# Reading a nanobody interface, one edit at a time

The target is an ABM domain-containing protein from Bacteroidota, and the binder is a nanobody. Every structure and every outcome below is computed; nobody has measured binding in an assay. Residues are numbered sequentially along each chain shown, not by an antibody numbering scheme.

Target sequence: MKKNRLFQLQPFVLLCVLSLTFAGCSPQHNYAFKQFNAPSQEAVLSIQGYVIVNPKKIEDLKVKWNALVTEMSKKPGFIDSNLSKGIGKSKLVLAHSKWKDLATLRNAFADKKIIELEAKLPKKQFVHLFNFGSLNNYKKK

Starting nanobody: EVQLVESGGGLVQAGESLRLSCAASGSVSSIDIAGWYRQPPGKQREGVAAILFDGRTEYAESVKGRFAISKANAKNTVYLQMNSLRPEDTAVYYCKVYVRYRNYWGQGTQVTVSS

In the starting model, the nanobody sits against a mostly greasy patch on the target. Two target helices supply F33, F36, L105 and F109, and neighboring strands add V127 and L129. The binder's third loop (CDR3) does much of the work. Its Y101 lies among these residues and also hydrogen-bonds to the target's S46 and Q48, while Y98 covers F33 and F36, and N103 bonds to the backbone of F33 and to N37. From CDR1, I33 rests on F33. From CDR2, F53 covers a stretch from K124 to V127. Positive charge crowds one part of the contact, where the binder's R102 lies close to the target's R106.

For each mutant, try to answer before reading on. An edit that improves the prediction joins the parent sequence; otherwise the parent stays as it was.

1. Sort R100N into one of three bins: stronger binder, weaker binder, or no change. No change is the prediction, and the parent sequence stands. In the parent, the binder's R100 hydrogen-bonds through its side chain to the backbone of the target's F109 and rests on I115. N100 loses that bond but touches both F109 and I115, and the whole pose shifts a little. The retained contact with I115 may help offset the lost bond.

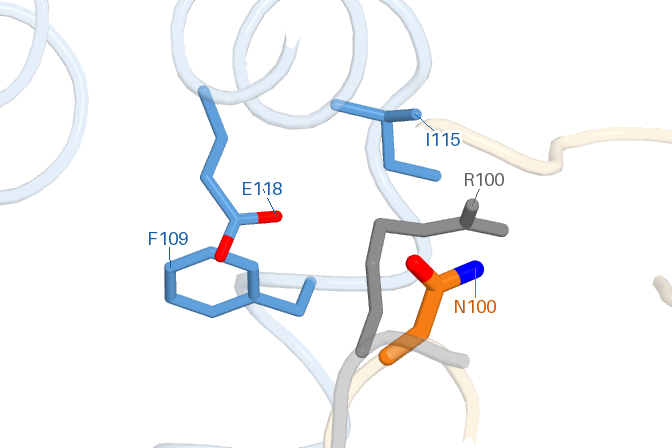
Close-up of R100N, with the old side chain in gray, the new one in orange, and the target's F109, I115 and E118 in blue. These views use one predicted model apiece and draw its polar contacts as dashes; a bond that most other predictions lack is treated as absent in the text.

2. Does the Y59N mutant retain less affinity for the target than the parent sequence? No, it is predicted to retain the same, so the parent is unchanged. Y59, in the binder's CDR2, only grazes the target's S26, and N59 has no lasting contact at all, although the pose moves somewhat. A side chain that contributes so little probably has little to lose.

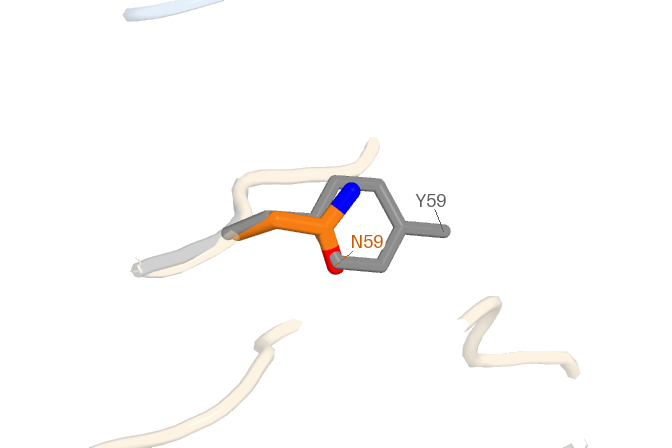
Close-up of Y59N, with the old binder laid onto the new pose and no target residue close enough to be drawn.

3. If D54S were adopted, would it be worth keeping for binding purposes? Not especially; predicted binding barely changes, and the parent sequence keeps D54. This CDR2 aspartate lies loosely beside the target's Q125, while S54 lies just as loosely beside K123. Giving up a negative charge near a lysine might sound costly, but neither side chain is firmly engaged, which probably explains the flat result.

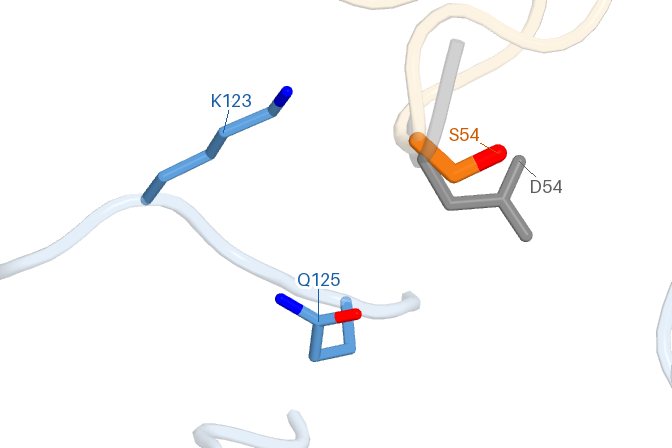
Close-up of D54S, with the target's K123 and Q125 drawn.

4. Does Y59D push the predicted affinity of the binder up or down? Neither direction, it seems, and Y59 remains in the parent. The tyrosine's faint contact with the target's S26 gives way to an equally faint one between D59 and the target's C25 and P27. Aromatic, polar or charged, the side chain at this position appears to matter little, probably because it sits at the margin of the contact.

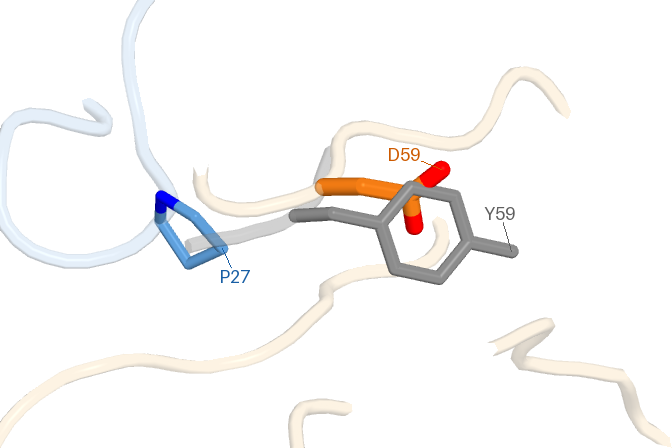
Close-up of Y59D, with the target's P27 drawn.

5. Is the mutant carrying D32N, I33L and Y101Q together a better binder than the parent sequence? No, it is predicted to be a far poorer one, and none of the three edits is kept. In the parent, D32 lies loosely near the target's K124, I33 rests on F33, and Y101 touches F36, L105, F109, V127 and L129 while bonding to S46, Q48 and the backbone of R106. The model finds no reliable placement for the mutant, so its new contacts cannot be described. Glutamine lacks the aromatic ring that fills so much of this greasy site, which makes Y101Q a plausible culprit, but the three edits were never separated.

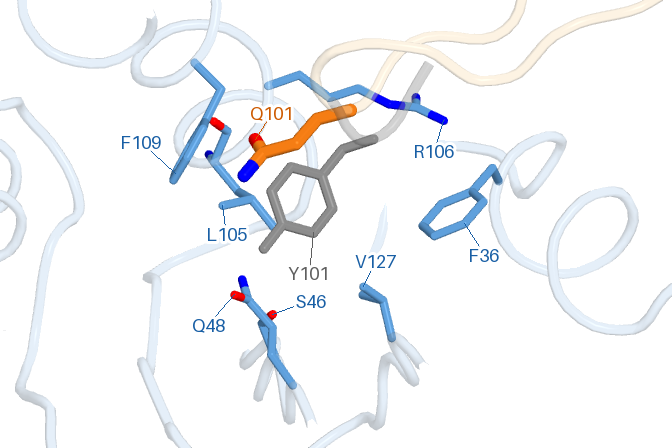
Close-up of Y101Q, laid onto the earlier design's pose, with the target's F36, S46, Q48, L105, R106, F109 and V127 drawn.

6. If the parent sequence acquires I33V and A50V together, which direction would binding move? Upward, according to the prediction, and both edits join the parent. V33 keeps the contact with the target's F33 and adds A32. The change at position 50 is more visible: A50 merely brushes N30, whereas V50 rests on P27, N30 and F33. Elsewhere, the binder's Y37 gains a bond to the backbone of P27, the backbone of G47 bonds to Q28, and D54 now rests on Q125, while N103 loses its bond to N37. The added nonpolar contact probably helps, though the pair cannot say how much each valine contributes.

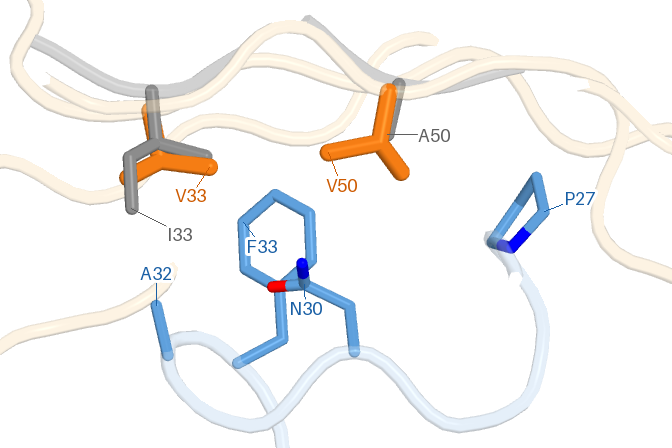
Close-up of I33V and A50V, with the target's P27, N30, A32 and F33 drawn.

7. Sort the pair R102Q and N103V into one of three bins: stronger binder, weaker binder, or no change. Weaker binder is the prediction, and the parent sequence keeps R102 and N103. Q102 still rests on the target's R106 and no longer sets one positive charge beside another, yet that brings no visible benefit. V103 still covers F33 and F36 but loses the side-chain bond that N103 makes to the backbone of F33. Valine's side chain cannot hydrogen-bond, so this loss is a likely contributor. The binder's Y37 and E58 also give up contacts, and the two edits are not tested apart.

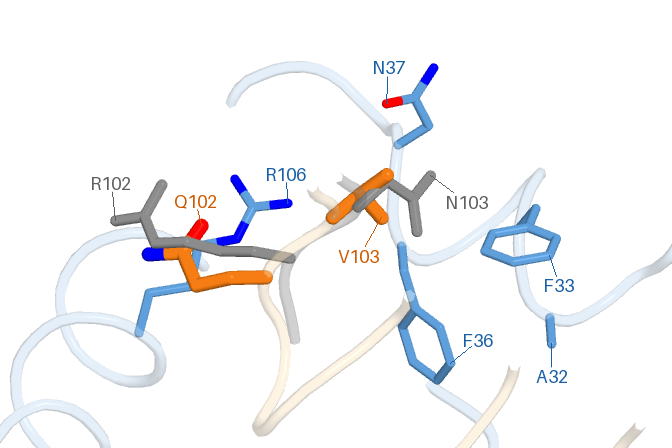
Close-up of N103V and R102Q, with the target's A32, F33, F36, N37 and R106 drawn.

8. Does the mutant with A34I and R102Y retain less affinity for the target than the parent sequence? Yes, it is predicted to retain far less, and both edits are dropped. A34 makes only slight contact with the target's F33, while R102 lies along R106 despite the matching charges. No dependable pose emerges for the mutant. Extra bulk at position 34 may be hard to accommodate, but R102Y could equally be responsible, and the old contacts do not decide between them.

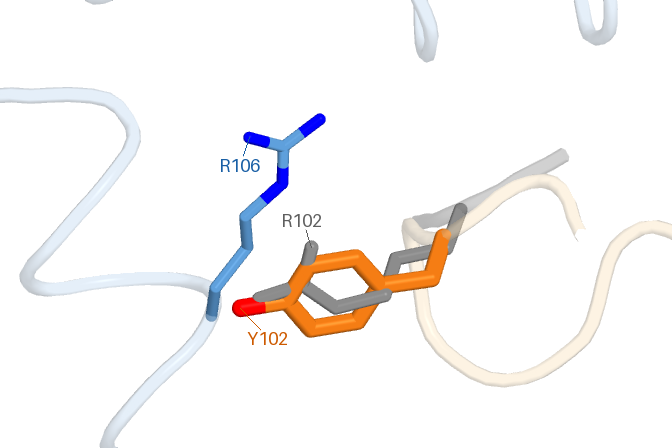
Close-up of R102Y, with the target's R106 drawn.

9. If E58N were adopted, would it be worth keeping for binding purposes? Not especially; predicted binding stays about level, and E58 remains in the parent. The glutamate touches the target's G24, C25, S26 and P27 and bonds to the backbone of C25. The shorter N58 keeps that bond and its contact with C25 but loses the other three, and the binder's V50 lets go of F33. The surviving polar bond may compensate for part of the lost surface.

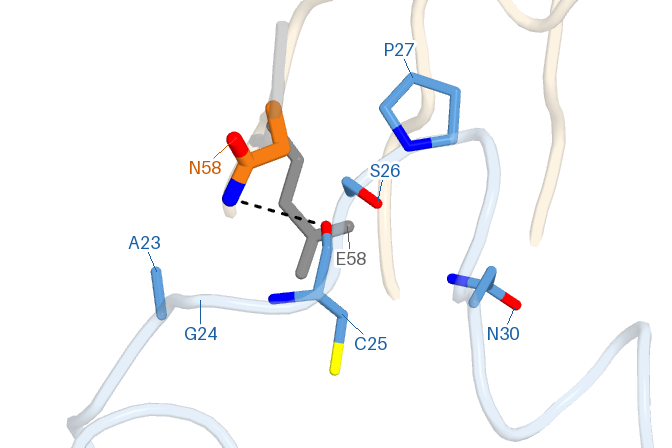
Close-up of E58N, with the target's A23, G24, C25, S26, P27 and N30 drawn.

10. Do Y98K, Y101P and R102K together push the predicted affinity of the binder up or down? Down, and by a wide margin, so the parent sequence keeps all three residues. Y98 covers the target's F33 and F36, Y101 fills the greasy site and bonds to S46 and Q48, and R102 rests on R106. The mutant has no trustworthy pose to compare. Two aromatic rings vanish from a nonpolar patch, one of them replaced by a charged lysine, which plausibly accounts for much of the damage, though no single edit can be blamed.

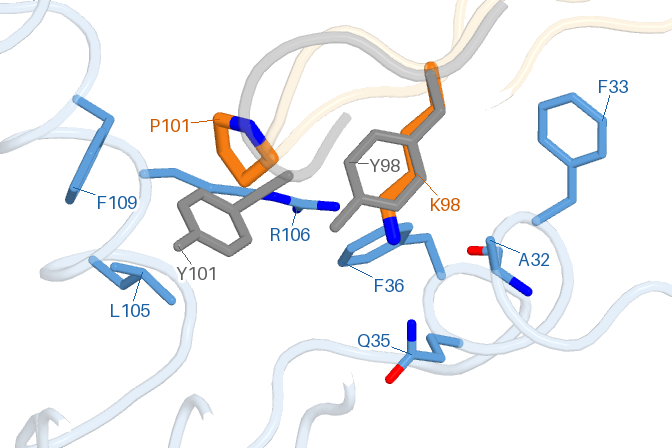
Close-up of Y101P and Y98K, laid onto the earlier design's pose, with the target's A32, F33, Q35, F36, L105, R106 and F109 drawn.

11. Is the L52S mutant a better binder than the parent sequence? Yes, it is predicted to be the better binder, and S52 is carried forward. The local contacts hardly explain why: L52 and S52 alike only skim the target's N30. Elsewhere, the binder's N103 regains its bond to N37, but the same bond disappeared when I33V and A50V brought an improvement, so it is a weak explanation. The reason remains open.

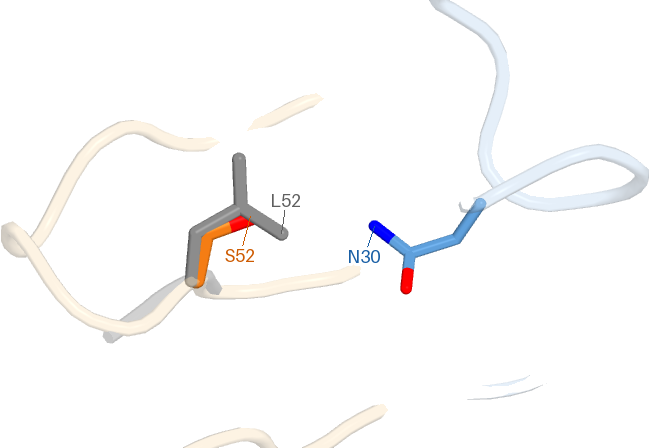
Close-up of L52S, with the target's N30 drawn.

12. If the parent sequence acquires S29V, Y98F and R100N together, which direction would binding move? Upward, the prediction says, and all three edits join the parent. S29 only brushes the target's I115 and A119, while V29 settles firmly against both. F98 covers F33 and F36 just as Y98 did, without the hydroxyl. N100 stays on I115 but gives up the bond to the backbone of F109, and N103 again loses its bond to N37. A nonpolar valine suits its nonpolar neighbors, so S29V may well help, but the trio does not isolate it.

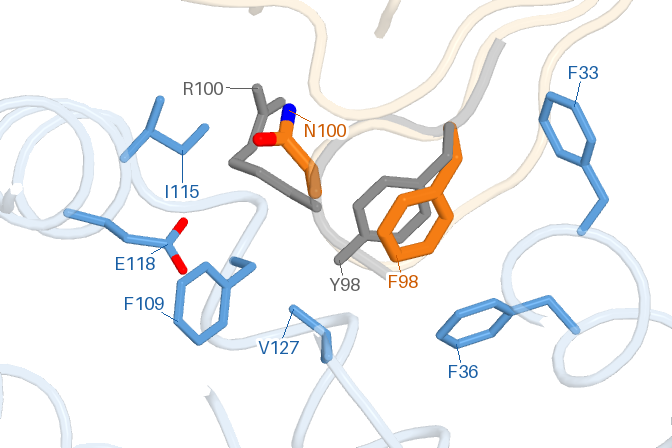
Close-up of Y98F and R100N, with the target's F33, F36, F109, I115, E118 and V127 drawn.

13. Sort F98L into one of three bins: stronger binder, weaker binder, or no change. No change is the prediction, and the parent sequence keeps F98. L98 still rests on the target's F33 and F36. The binder's N103 regains its bond to N37, while Y101 loses its bond to S46 and its contact with L129. Both side chains at position 98 are large and nonpolar, which probably explains why the swap is tolerated.

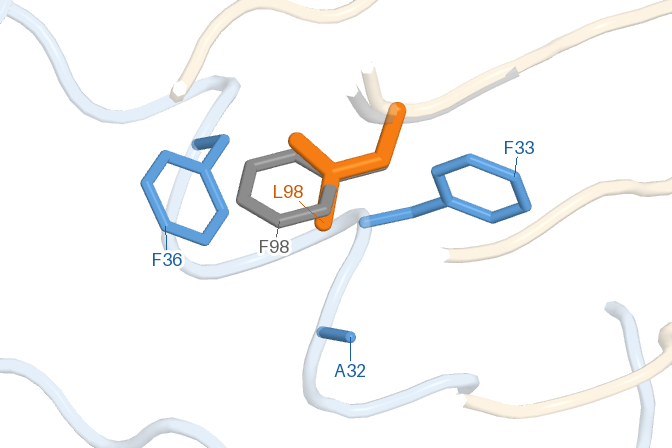
Close-up of F98L, with the target's A32, F33 and F36 drawn.

14. Does the mutant with A34V, F53Y and G55L retain less affinity for the target than the parent sequence? Yes, far less by prediction, and none of the three is adopted. In the parent, A34 grazes the target's F33, F53 covers A32 and the stretch from K124 to V127, and G55 lies loosely near K123. The mutant yields no credible pose. All three edits add size, so crowding is a reasonable suspicion, but which one matters is unknown.

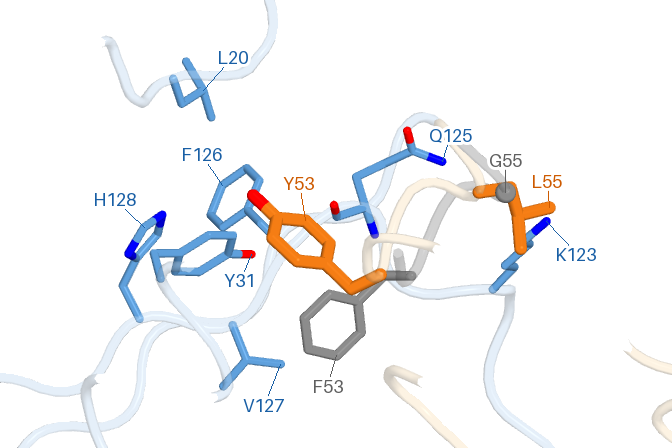
Close-up of F53Y and G55L, laid onto the earlier design's pose, with the target's L20, Y31, K123, Q125, F126, V127 and H128 drawn.

15. If D54P and R56H were adopted, would they be worth keeping for binding purposes? Not especially; predicted binding barely changes, and the parent keeps D54 and R56. D54 lies loosely among the target's K123, K124 and Q125. P54 rests on K123 and Q125, and its backbone bonds to K123. R56 has no lasting contact, while H56 just reaches L15. N103's bond to N37 returns as well. These gains bring no predicted benefit, and the contacts do not show why.

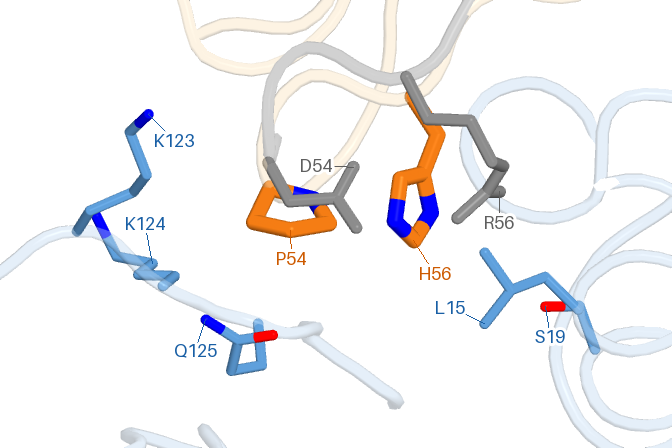
Close-up of D54P and R56H, with the target's L15, S19, K123, K124 and Q125 drawn.

16. Does E58N, now tried in the updated parent sequence, push the predicted affinity up or down? Neither direction, it seems, and E58 stays. The glutamate touches the target's C25, S26 and P27, while N58 keeps only C25. The binder's V50 also loses N30 and F33. Here, as in the earlier background, the position tolerates a smaller polar side chain, perhaps because its contacts are peripheral.

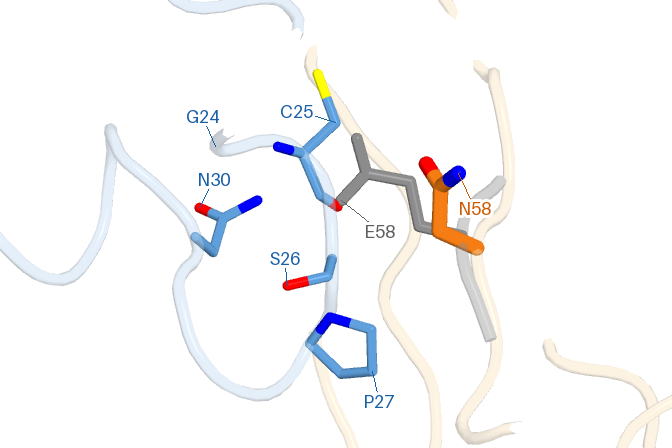
Close-up of E58N, with the target's G24, C25, S26, P27 and N30 drawn.

The best design overall is therefore the parent sequence as it stood after S29V, Y98F and R100N, which also carries I33V, A50V and L52S. It is predicted to bind far better than the starting nanobody, though the modelled interface earns only moderate confidence.

Final nanobody: EVQLVESGGGLVQAGESLRLSCAASGSVVSIDVAGWYRQPPGKQREGVAVISFDGRTEYAESVKGRFAISKANAKNTVYLQMNSLRPEDTAVYYCKVFVNYRNYWGQGTQVTVSS

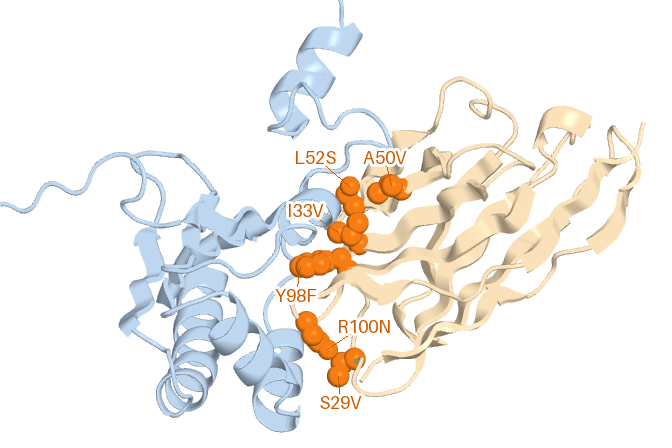
The whole final complex, with the target in pale blue, the binder in pale orange, and the side chains that differ from the start shown as orange spheres.

What does this target want from a binder? The predictions favor a nonpolar, largely aromatic surface with a few well-placed polar groups. At the center is Y101, which combines a ring against F36, L105 and F109 with bonds to S46 and Q48. Both mutants that replace it fail badly, though always alongside other edits. Position 98 favors a large nonpolar side chain over F33 and F36: phenylalanine and leucine perform alike, while lysine appears only in a failed trio. F53 covers a broad stretch of the target and is best left alone, although its one replacement was never tested separately.

Around this core, small nonpolar residues look useful: V33 and V50 near F33, and V29 against I115 and A119. Each arrived in a group, so its own share is uncertain. N103 is worth keeping for its bond to the backbone of F33; its bond to N37 comes and goes without tracking the outcome. Position 100 accepts asparagine, and S52 helps for reasons the contacts do not reveal.

Positions 54, 58 and 59 tolerate change and offer little predicted gain so far. Be wary of larger residues at position 34 and of replacing R102, despite its awkward place beside R106: every mutant with either change did worse, though none tested it alone. Above all, the predictions advise against trading the central aromatic residues for polar, charged or ring-breaking substitutes.